Designing a minibinder against a HicB-like antitoxin domain

How can a small helical protein cover hydrophobic side chains while also satisfying the charges around them? That is the problem posed by this site on a HicB-like antitoxin domain-containing protein, where nonpolar groups lie among several acidic residues and an arginine.

The target sequence is: MPVKYELIIYWSESDQAFIVEVPELPGCMADGQTYVEAVTNAEIIIREWIETAQELGRDIPTPKGRLIYA

The starting binder, 85 residues long, is: PSLREQQAALLRELRAERERIKDLSADLLRSVDMLLEWLGDSMEMLARARSAAEREQVARIVRVLRNLFRRVKRRRRRVARARAQ

In silico complex, binder last:
């Protein structure tokens, strides 16, 4: 399933890992030792977040594409 | 441990983590508060569950909540380390 939410990706010196934050989905974040690994993990976590929200009957934010700024 | 026990344990852990983050990060607080809400929903689902399939659905939800929570805890430790510098 293609990921359409904005991803904020950065290297964390303290964690020695790339961090992926998904600002449109509260509580949705991932990490990895490479850029590709971090994004791959983010896709898995996003899918789990959405499926769980659906199972709970919670609203799923519509992806905005480019965020105007948080 | 039973599913109810797993939920109760997660509830206690989330409440404890909430106390650690309430003055540290608004984003992490929002994440924990969402997890508390979703956990509450899963507890209501378990109370109404009448089949093995429904209980398995709740079990999957609890596993996802634990996975999301683990990542929140990792991020909280990183934020706390950064502020201690």

All structures and binding outcomes described here are computed predictions rather than laboratory measurements. Each candidate carries mutations in the binder and is compared with the parent sequence, meaning the best design so far, which changes only when a candidate improves on it.

Problem: What happens when Arg60 goes to Leu, Arg71 to Pro and Arg81 to Lys, all in the binder's third helix?

Solution: The candidate is far less likely to bind, by the model. Leu60 loses the salt bridge to target Glu55. Pro71 still touches target Met29 but gives up Ala30, Ile45 and the bridge to Asp31. Proline may also distort the helix, though the mutations' effects cannot be separated.

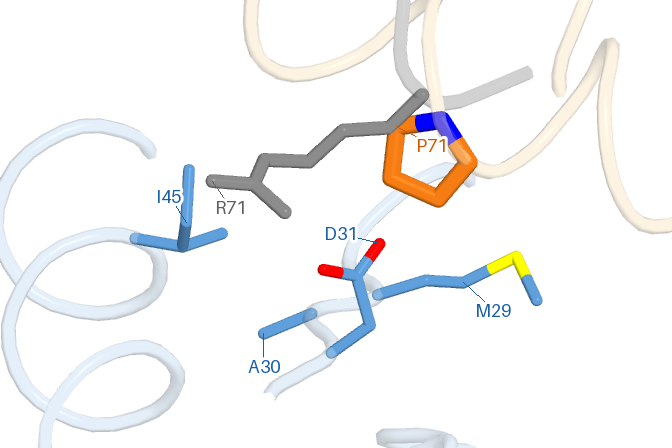
Arg71 to Pro beside target Met29, Ala30, Asp31 and Ile45, with the old side chain gray, the new one orange and target residues blue. Each close-up shows one of several predicted models, with close polar atoms joined by dashes; only those that persist from model to model count as bonds in the text.

Problem: How does the binder fare with Trp38 to Phe in its second helix, plus Phe69 to Tyr and Arg70 to Ala in its third?

Solution: The model rates it less likely to bind. Phe38 meets the same target residues as tryptophan: Trp49, Thr52, Ala53, Leu56 and Arg58. Binder positions 69 and 70 make no lasting contact before or after. The smaller ring may cover the patch less fully, but the other mutations could matter indirectly.

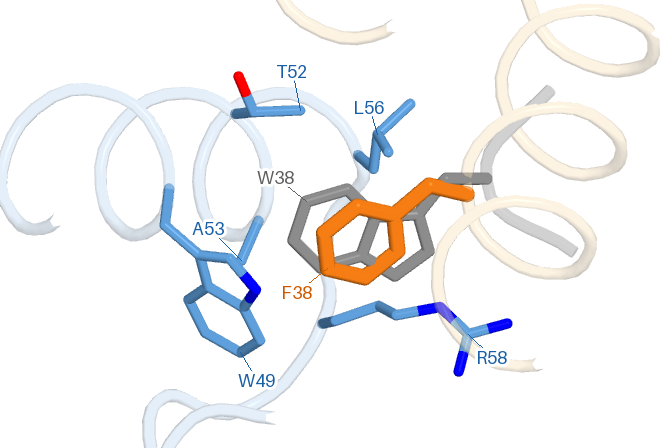
Trp38 to Phe with target Trp49, Thr52, Ala53, Leu56 and Arg58.

Problem: What does Asn67 to Arg, in the third helix, do alone?

Solution: Binding is about as likely as before in the model, so the parent sequence stays. Asparagine only grazes target Ile45 and Glu48, whereas arginine rests against the first and forms a salt bridge with the second. The cost of desolvating and ordering a flexible side chain may offset these gains.

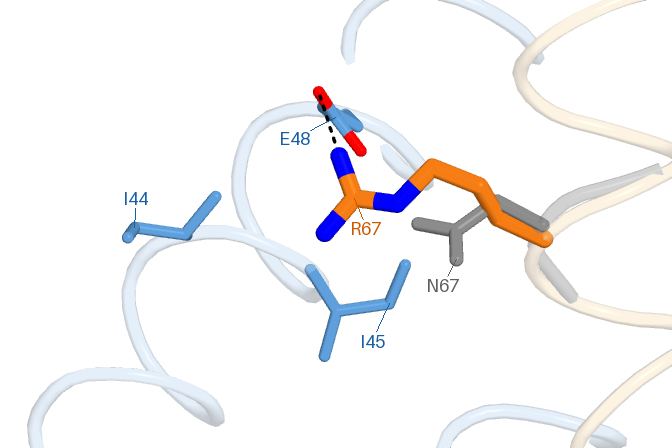
Asn67 to Arg near target Ile44, Ile45 and Glu48.

Problem: What follows from Gln57 to Tyr, Ile61 to Pro and Val64 to Asn in the third helix?

Solution: By the model, this candidate is less likely to bind. The binder shifts: position 61 moves from target Thr52 to Glu55 and Leu56, while position 64 leaves target Glu48 for Thr52 and a hydrogen bond to Glu55. Tyr57, like glutamine, only brushes that glutamate. Binder Arg74 loses its bridge to target Asp31, suggesting that the disturbance spreads along the helix.

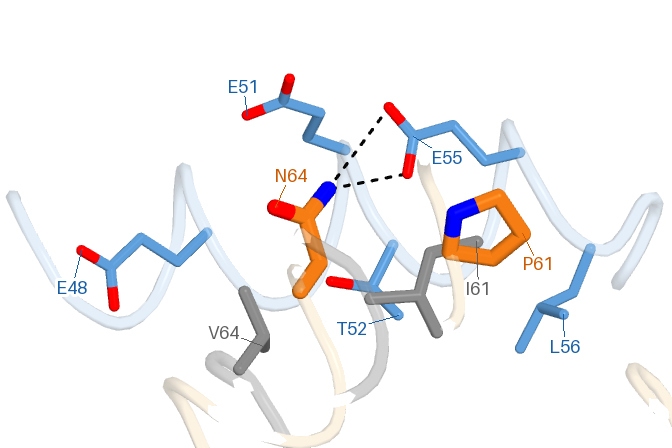
Ile61 to Pro and Val64 to Asn with target Glu48, Thr52, Glu55 and Leu56.

Problem: Does it matter if Ile61 changes to Leu, its isomer?

Solution: The model finds the leucine version less likely to bind. The side chain now leans on target Leu56 instead of Thr52. Since both isomers are hydrophobic, shape and contact with the threonine probably make the difference.

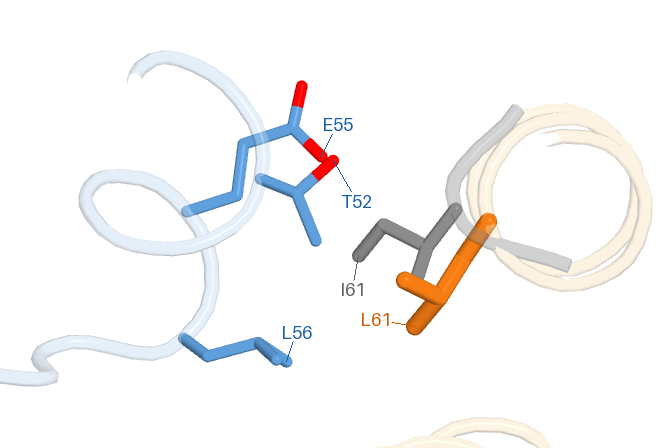
Ile61 to Leu beside target Thr52, Glu55 and Leu56.

Problem: What comes of combining Glu44 to Arg in the second helix with Asn67 to Arg and Arg71 to His in the third?

Solution: This candidate is more likely to bind, by the model, and becomes the parent sequence. His71 gives up target Ile45 and Asp31, keeps Met29 and Ala30, and hydrogen bonds to the Met29 backbone. Arg67 again bridges to target Glu48, and both it and binder Leu68 touch target Ile45. Position 44, previously without a steady partner, puts a like charge near target Arg58. Histidine may suit the target's strand, but this combination cannot assign credit.

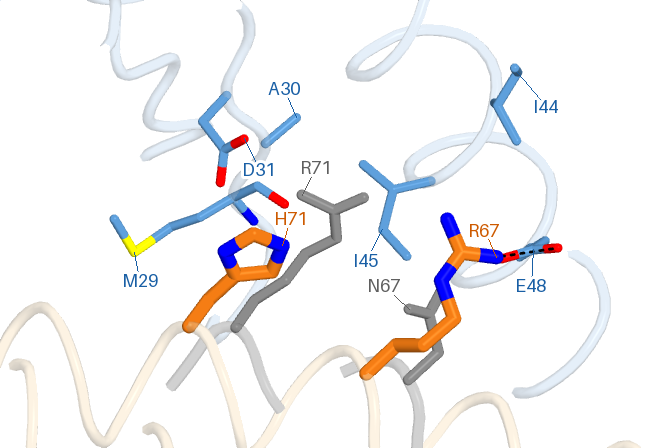
Arg71 to His and Asn67 to Arg with target Met29, Ala30, Asp31, Ile45 and Glu48.

Problem: What if only His71 is returned to Arg?

Solution: Binding becomes less likely in the model. Arginine regains the salt bridge to target Asp31 but loses Ala30 and the hydrogen bond to Met29. This isolates a benefit of histidine, whose compact fit against the strand seems worth more than the charge pair.

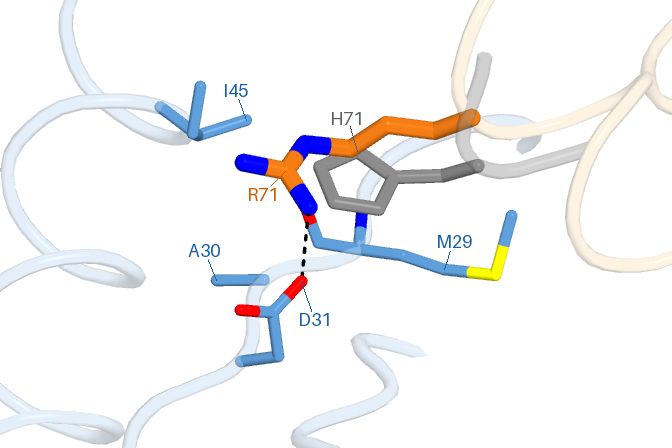
His71 to Arg near target Met29, Ala30, Asp31 and Ile45.

Problem: How does Arg74 to Lys, in the third helix, compare?

Solution: The model judges it more likely to bind, and Lys74 is carried forward. Either residue forms a salt bridge with target Asp31. Elsewhere, binder Arg81 gains contact with target Ser14 and a bridge to Asp15, while binder Arg78 loses its hydrogen bond to target Tyr10. The shorter lysine may let this end of the helix settle differently.

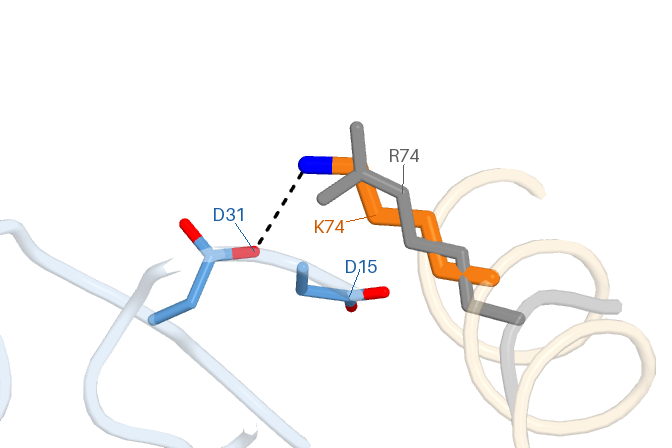
Arg74 to Lys with target Asp15 and Asp31.

Problem: What is the effect of Glu37 to Leu in the second helix?

Solution: The modelled likelihood of binding hardly changes, and Glu37 stays. A salt bridge with target Arg58 gives way to packing against the same residue. Arginine offers both a charged tip and a hydrocarbon stem, so the two contacts may be of similar value.

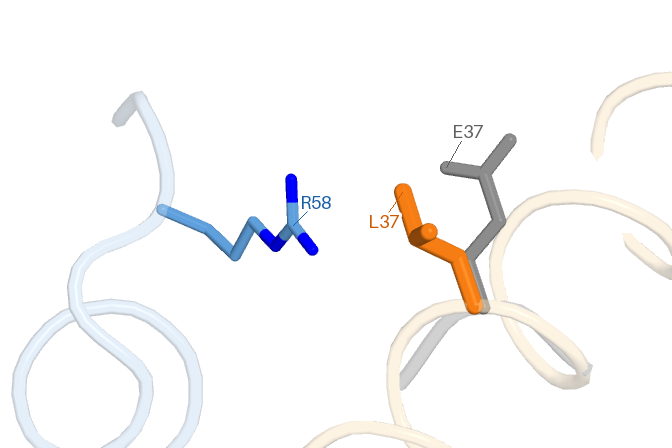
Glu37 to Leu beside target Arg58.

Problem: And Met34 to Arg, in the same helix?

Solution: By the model, the candidate is far less likely to bind. Methionine lies against target Pro26 and Trp49, while arginine keeps only Pro26. Binder Trp38 also loses target Arg58, and binder Arg78 loses target Ile19. A charged group is probably a poor match for this nonpolar spot.

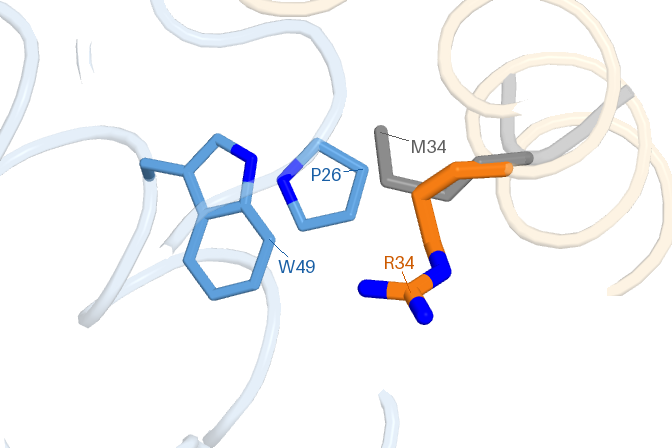
Met34 to Arg with target Pro26 and Trp49.

Problem: What does His71 to Arg do now that the binder carries Lys74?

Solution: It makes binding far less likely, according to the model. Arginine again trades target Ala30 and the Met29 hydrogen bond for a bridge to Asp31, and binder Arg81 comes off target Ser14. Arg71 and Lys74 may compete for one carboxylate, though the contacts do not clearly explain the larger penalty.

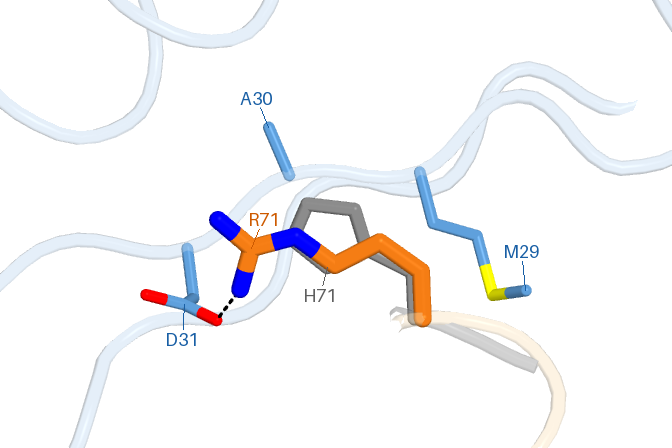
His71 to Arg beside target Met29, Ala30 and Asp31.

Problem: How does Arg78 to Trp, late in the third helix, turn out?

Solution: The model makes this candidate far less likely to bind. Arginine lies against target Ile19 and Asp15 and pairs with the latter's charge, whereas tryptophan merely skims Ser12 and Ser14. Binder Arg81 loses its own bridge to that aspartate. A bulky neutral ring apparently cannot replace a flexible cation here.

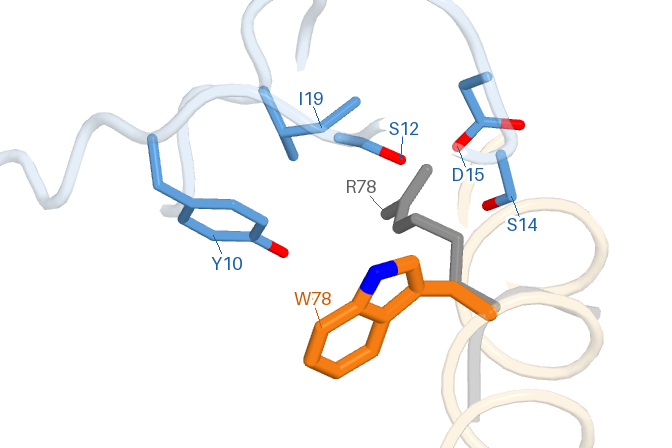
Arg78 to Trp among target Tyr10, Ser12, Ser14, Asp15 and Ile19.

Problem: What happens with Trp38 to Arg in the second helix, plus Leu68 to Met and His71 to Arg in the third?

Solution: Binding is far less likely, by the model. No reliable placement emerges, so the new contacts are unknown. In the parent sequence, Trp38 and Leu68 both touch target Trp49, and His71 lies against target Met29 and Ala30. Disturbing these together plausibly undermines the hydrophobic center.

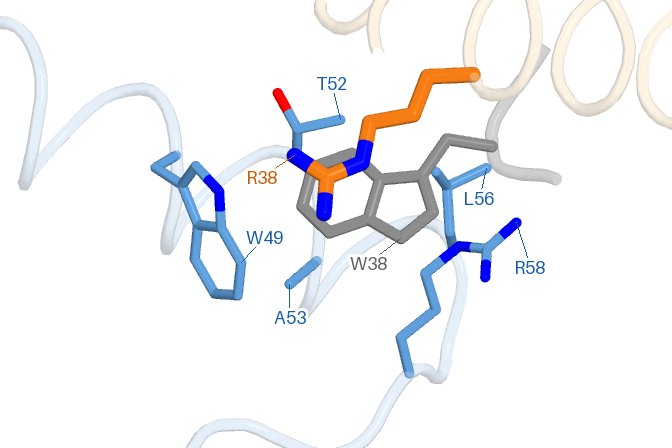
Trp38 to Arg with target Trp49, Thr52, Ala53, Leu56 and Arg58.

Problem: What about Arg75 to Lys in the third helix?

Solution: The model finds it more likely to bind, making this the new parent sequence. Lysine keeps the salt bridge to target Glu21 and the contact with Met29, and adds packing against Glu21. Its shorter reach may fit better. Binder His71 loses its backbone hydrogen bond and binder Arg81 its bridge to target Asp15, so neither interaction appears essential.

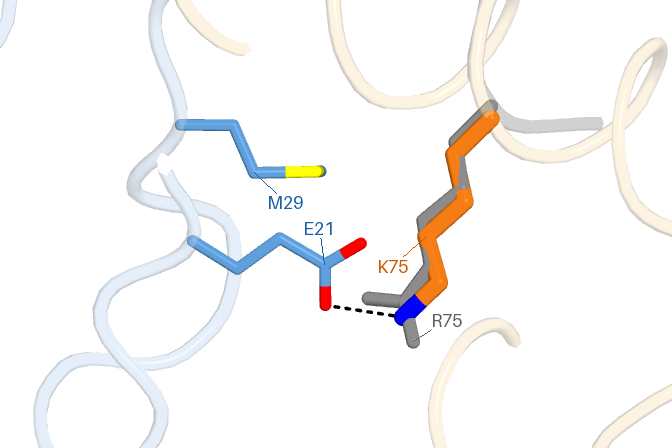
Arg75 to Lys beside target Glu21 and Met29.

Problem: Where do Trp38 to Lys, Val64 to Lys and Leu68 to Val lead?

Solution: They give a candidate that the model considers far less likely to bind. Its position on the target is uncertain. The original side chains cover the target helix, including Ile45, Glu48 and Trp49, so adding charges and shortening the leucine probably spoils that packing. No single mutation can be blamed.

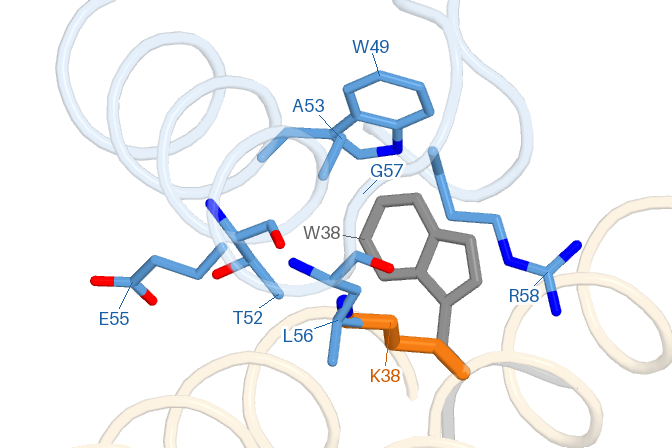
Trp38 to Lys, with the variant laid onto the earlier design's pose, near target Trp49, Thr52, Ala53, Leu56 and Arg58.

Problem: What results from Ser31 to Tyr and Trp38 to Ile in the second helix, with Lys74 to Arg in the third?

Solution: In the model, binding is far less likely. The complex cannot be placed with confidence. Tyrosine may be too large where serine hydrogen bonds to the backbone of target Gly27, and isoleucine too small to replace tryptophan. Arg74 also undoes an earlier gain opposite target Asp31, but each mutation's share is unknown.

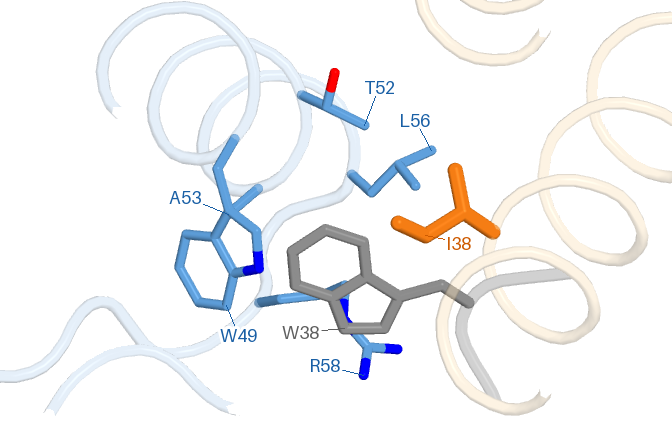
Trp38 to Ile with target Trp49, Thr52, Ala53, Leu56 and Arg58.

Problem: How does Gln57 to Arg, in the third helix, fare?

Solution: It is about equally likely to bind, by the model, and is not kept. Both side chains rest against target Glu55. Arginine forms no salt bridge there, which may explain why its charge adds nothing evident.

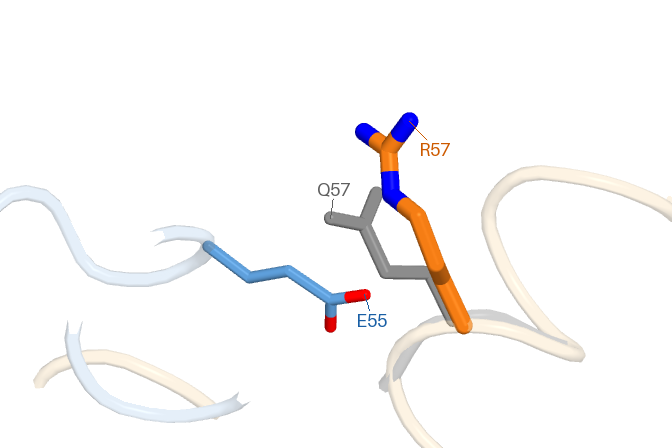
Gln57 to Arg beside target Glu55.

The best design overall carries Glu44 to Arg, Asn67 to Arg, Arg71 to His, Arg74 to Lys and Arg75 to Lys. By the model, it is far more likely to bind than the starting binder, and its interface is confidently predicted.

Its sequence is: PSLREQQAALLRELRAERERIKDLSADLLRSVDMLLEWLGDSMRMLARARSAAEREQVARIVRVLRRLFRHVKKKRRRVARARAQ

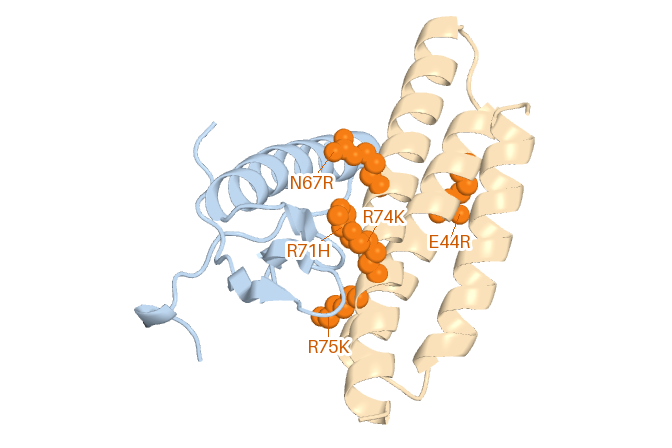
The whole final complex, with the target pale blue, the binder pale orange and side chains that differ from the start as orange spheres.

What does this target want from a binder? The predictions favor a hydrophobic center, with binder Met34, Trp38 and Leu68 around target Trp49, and binder Ile61 against target Thr52 and Leu56. At binder position 71 they prefer a compact histidine, lying on target Met29 and Ala30, to arginine.

Around that center they favor positive side chains of suitable length: binder Lys74 facing target Asp31, Lys75 facing Glu21, and Arg78 facing Asp15. Binder positions 37, 57 and 67 accept the alternatives tried, while Arg44 is never tested alone.

The predictions argue against arginine at binder position 34, leucine at 61 and tryptophan at 78. Candidates that replace Trp38 or put proline in the third helix also fare worse, although those mutations always come with others. An extra salt bridge alone does not ensure better predicted binding, particularly when it costs close packing.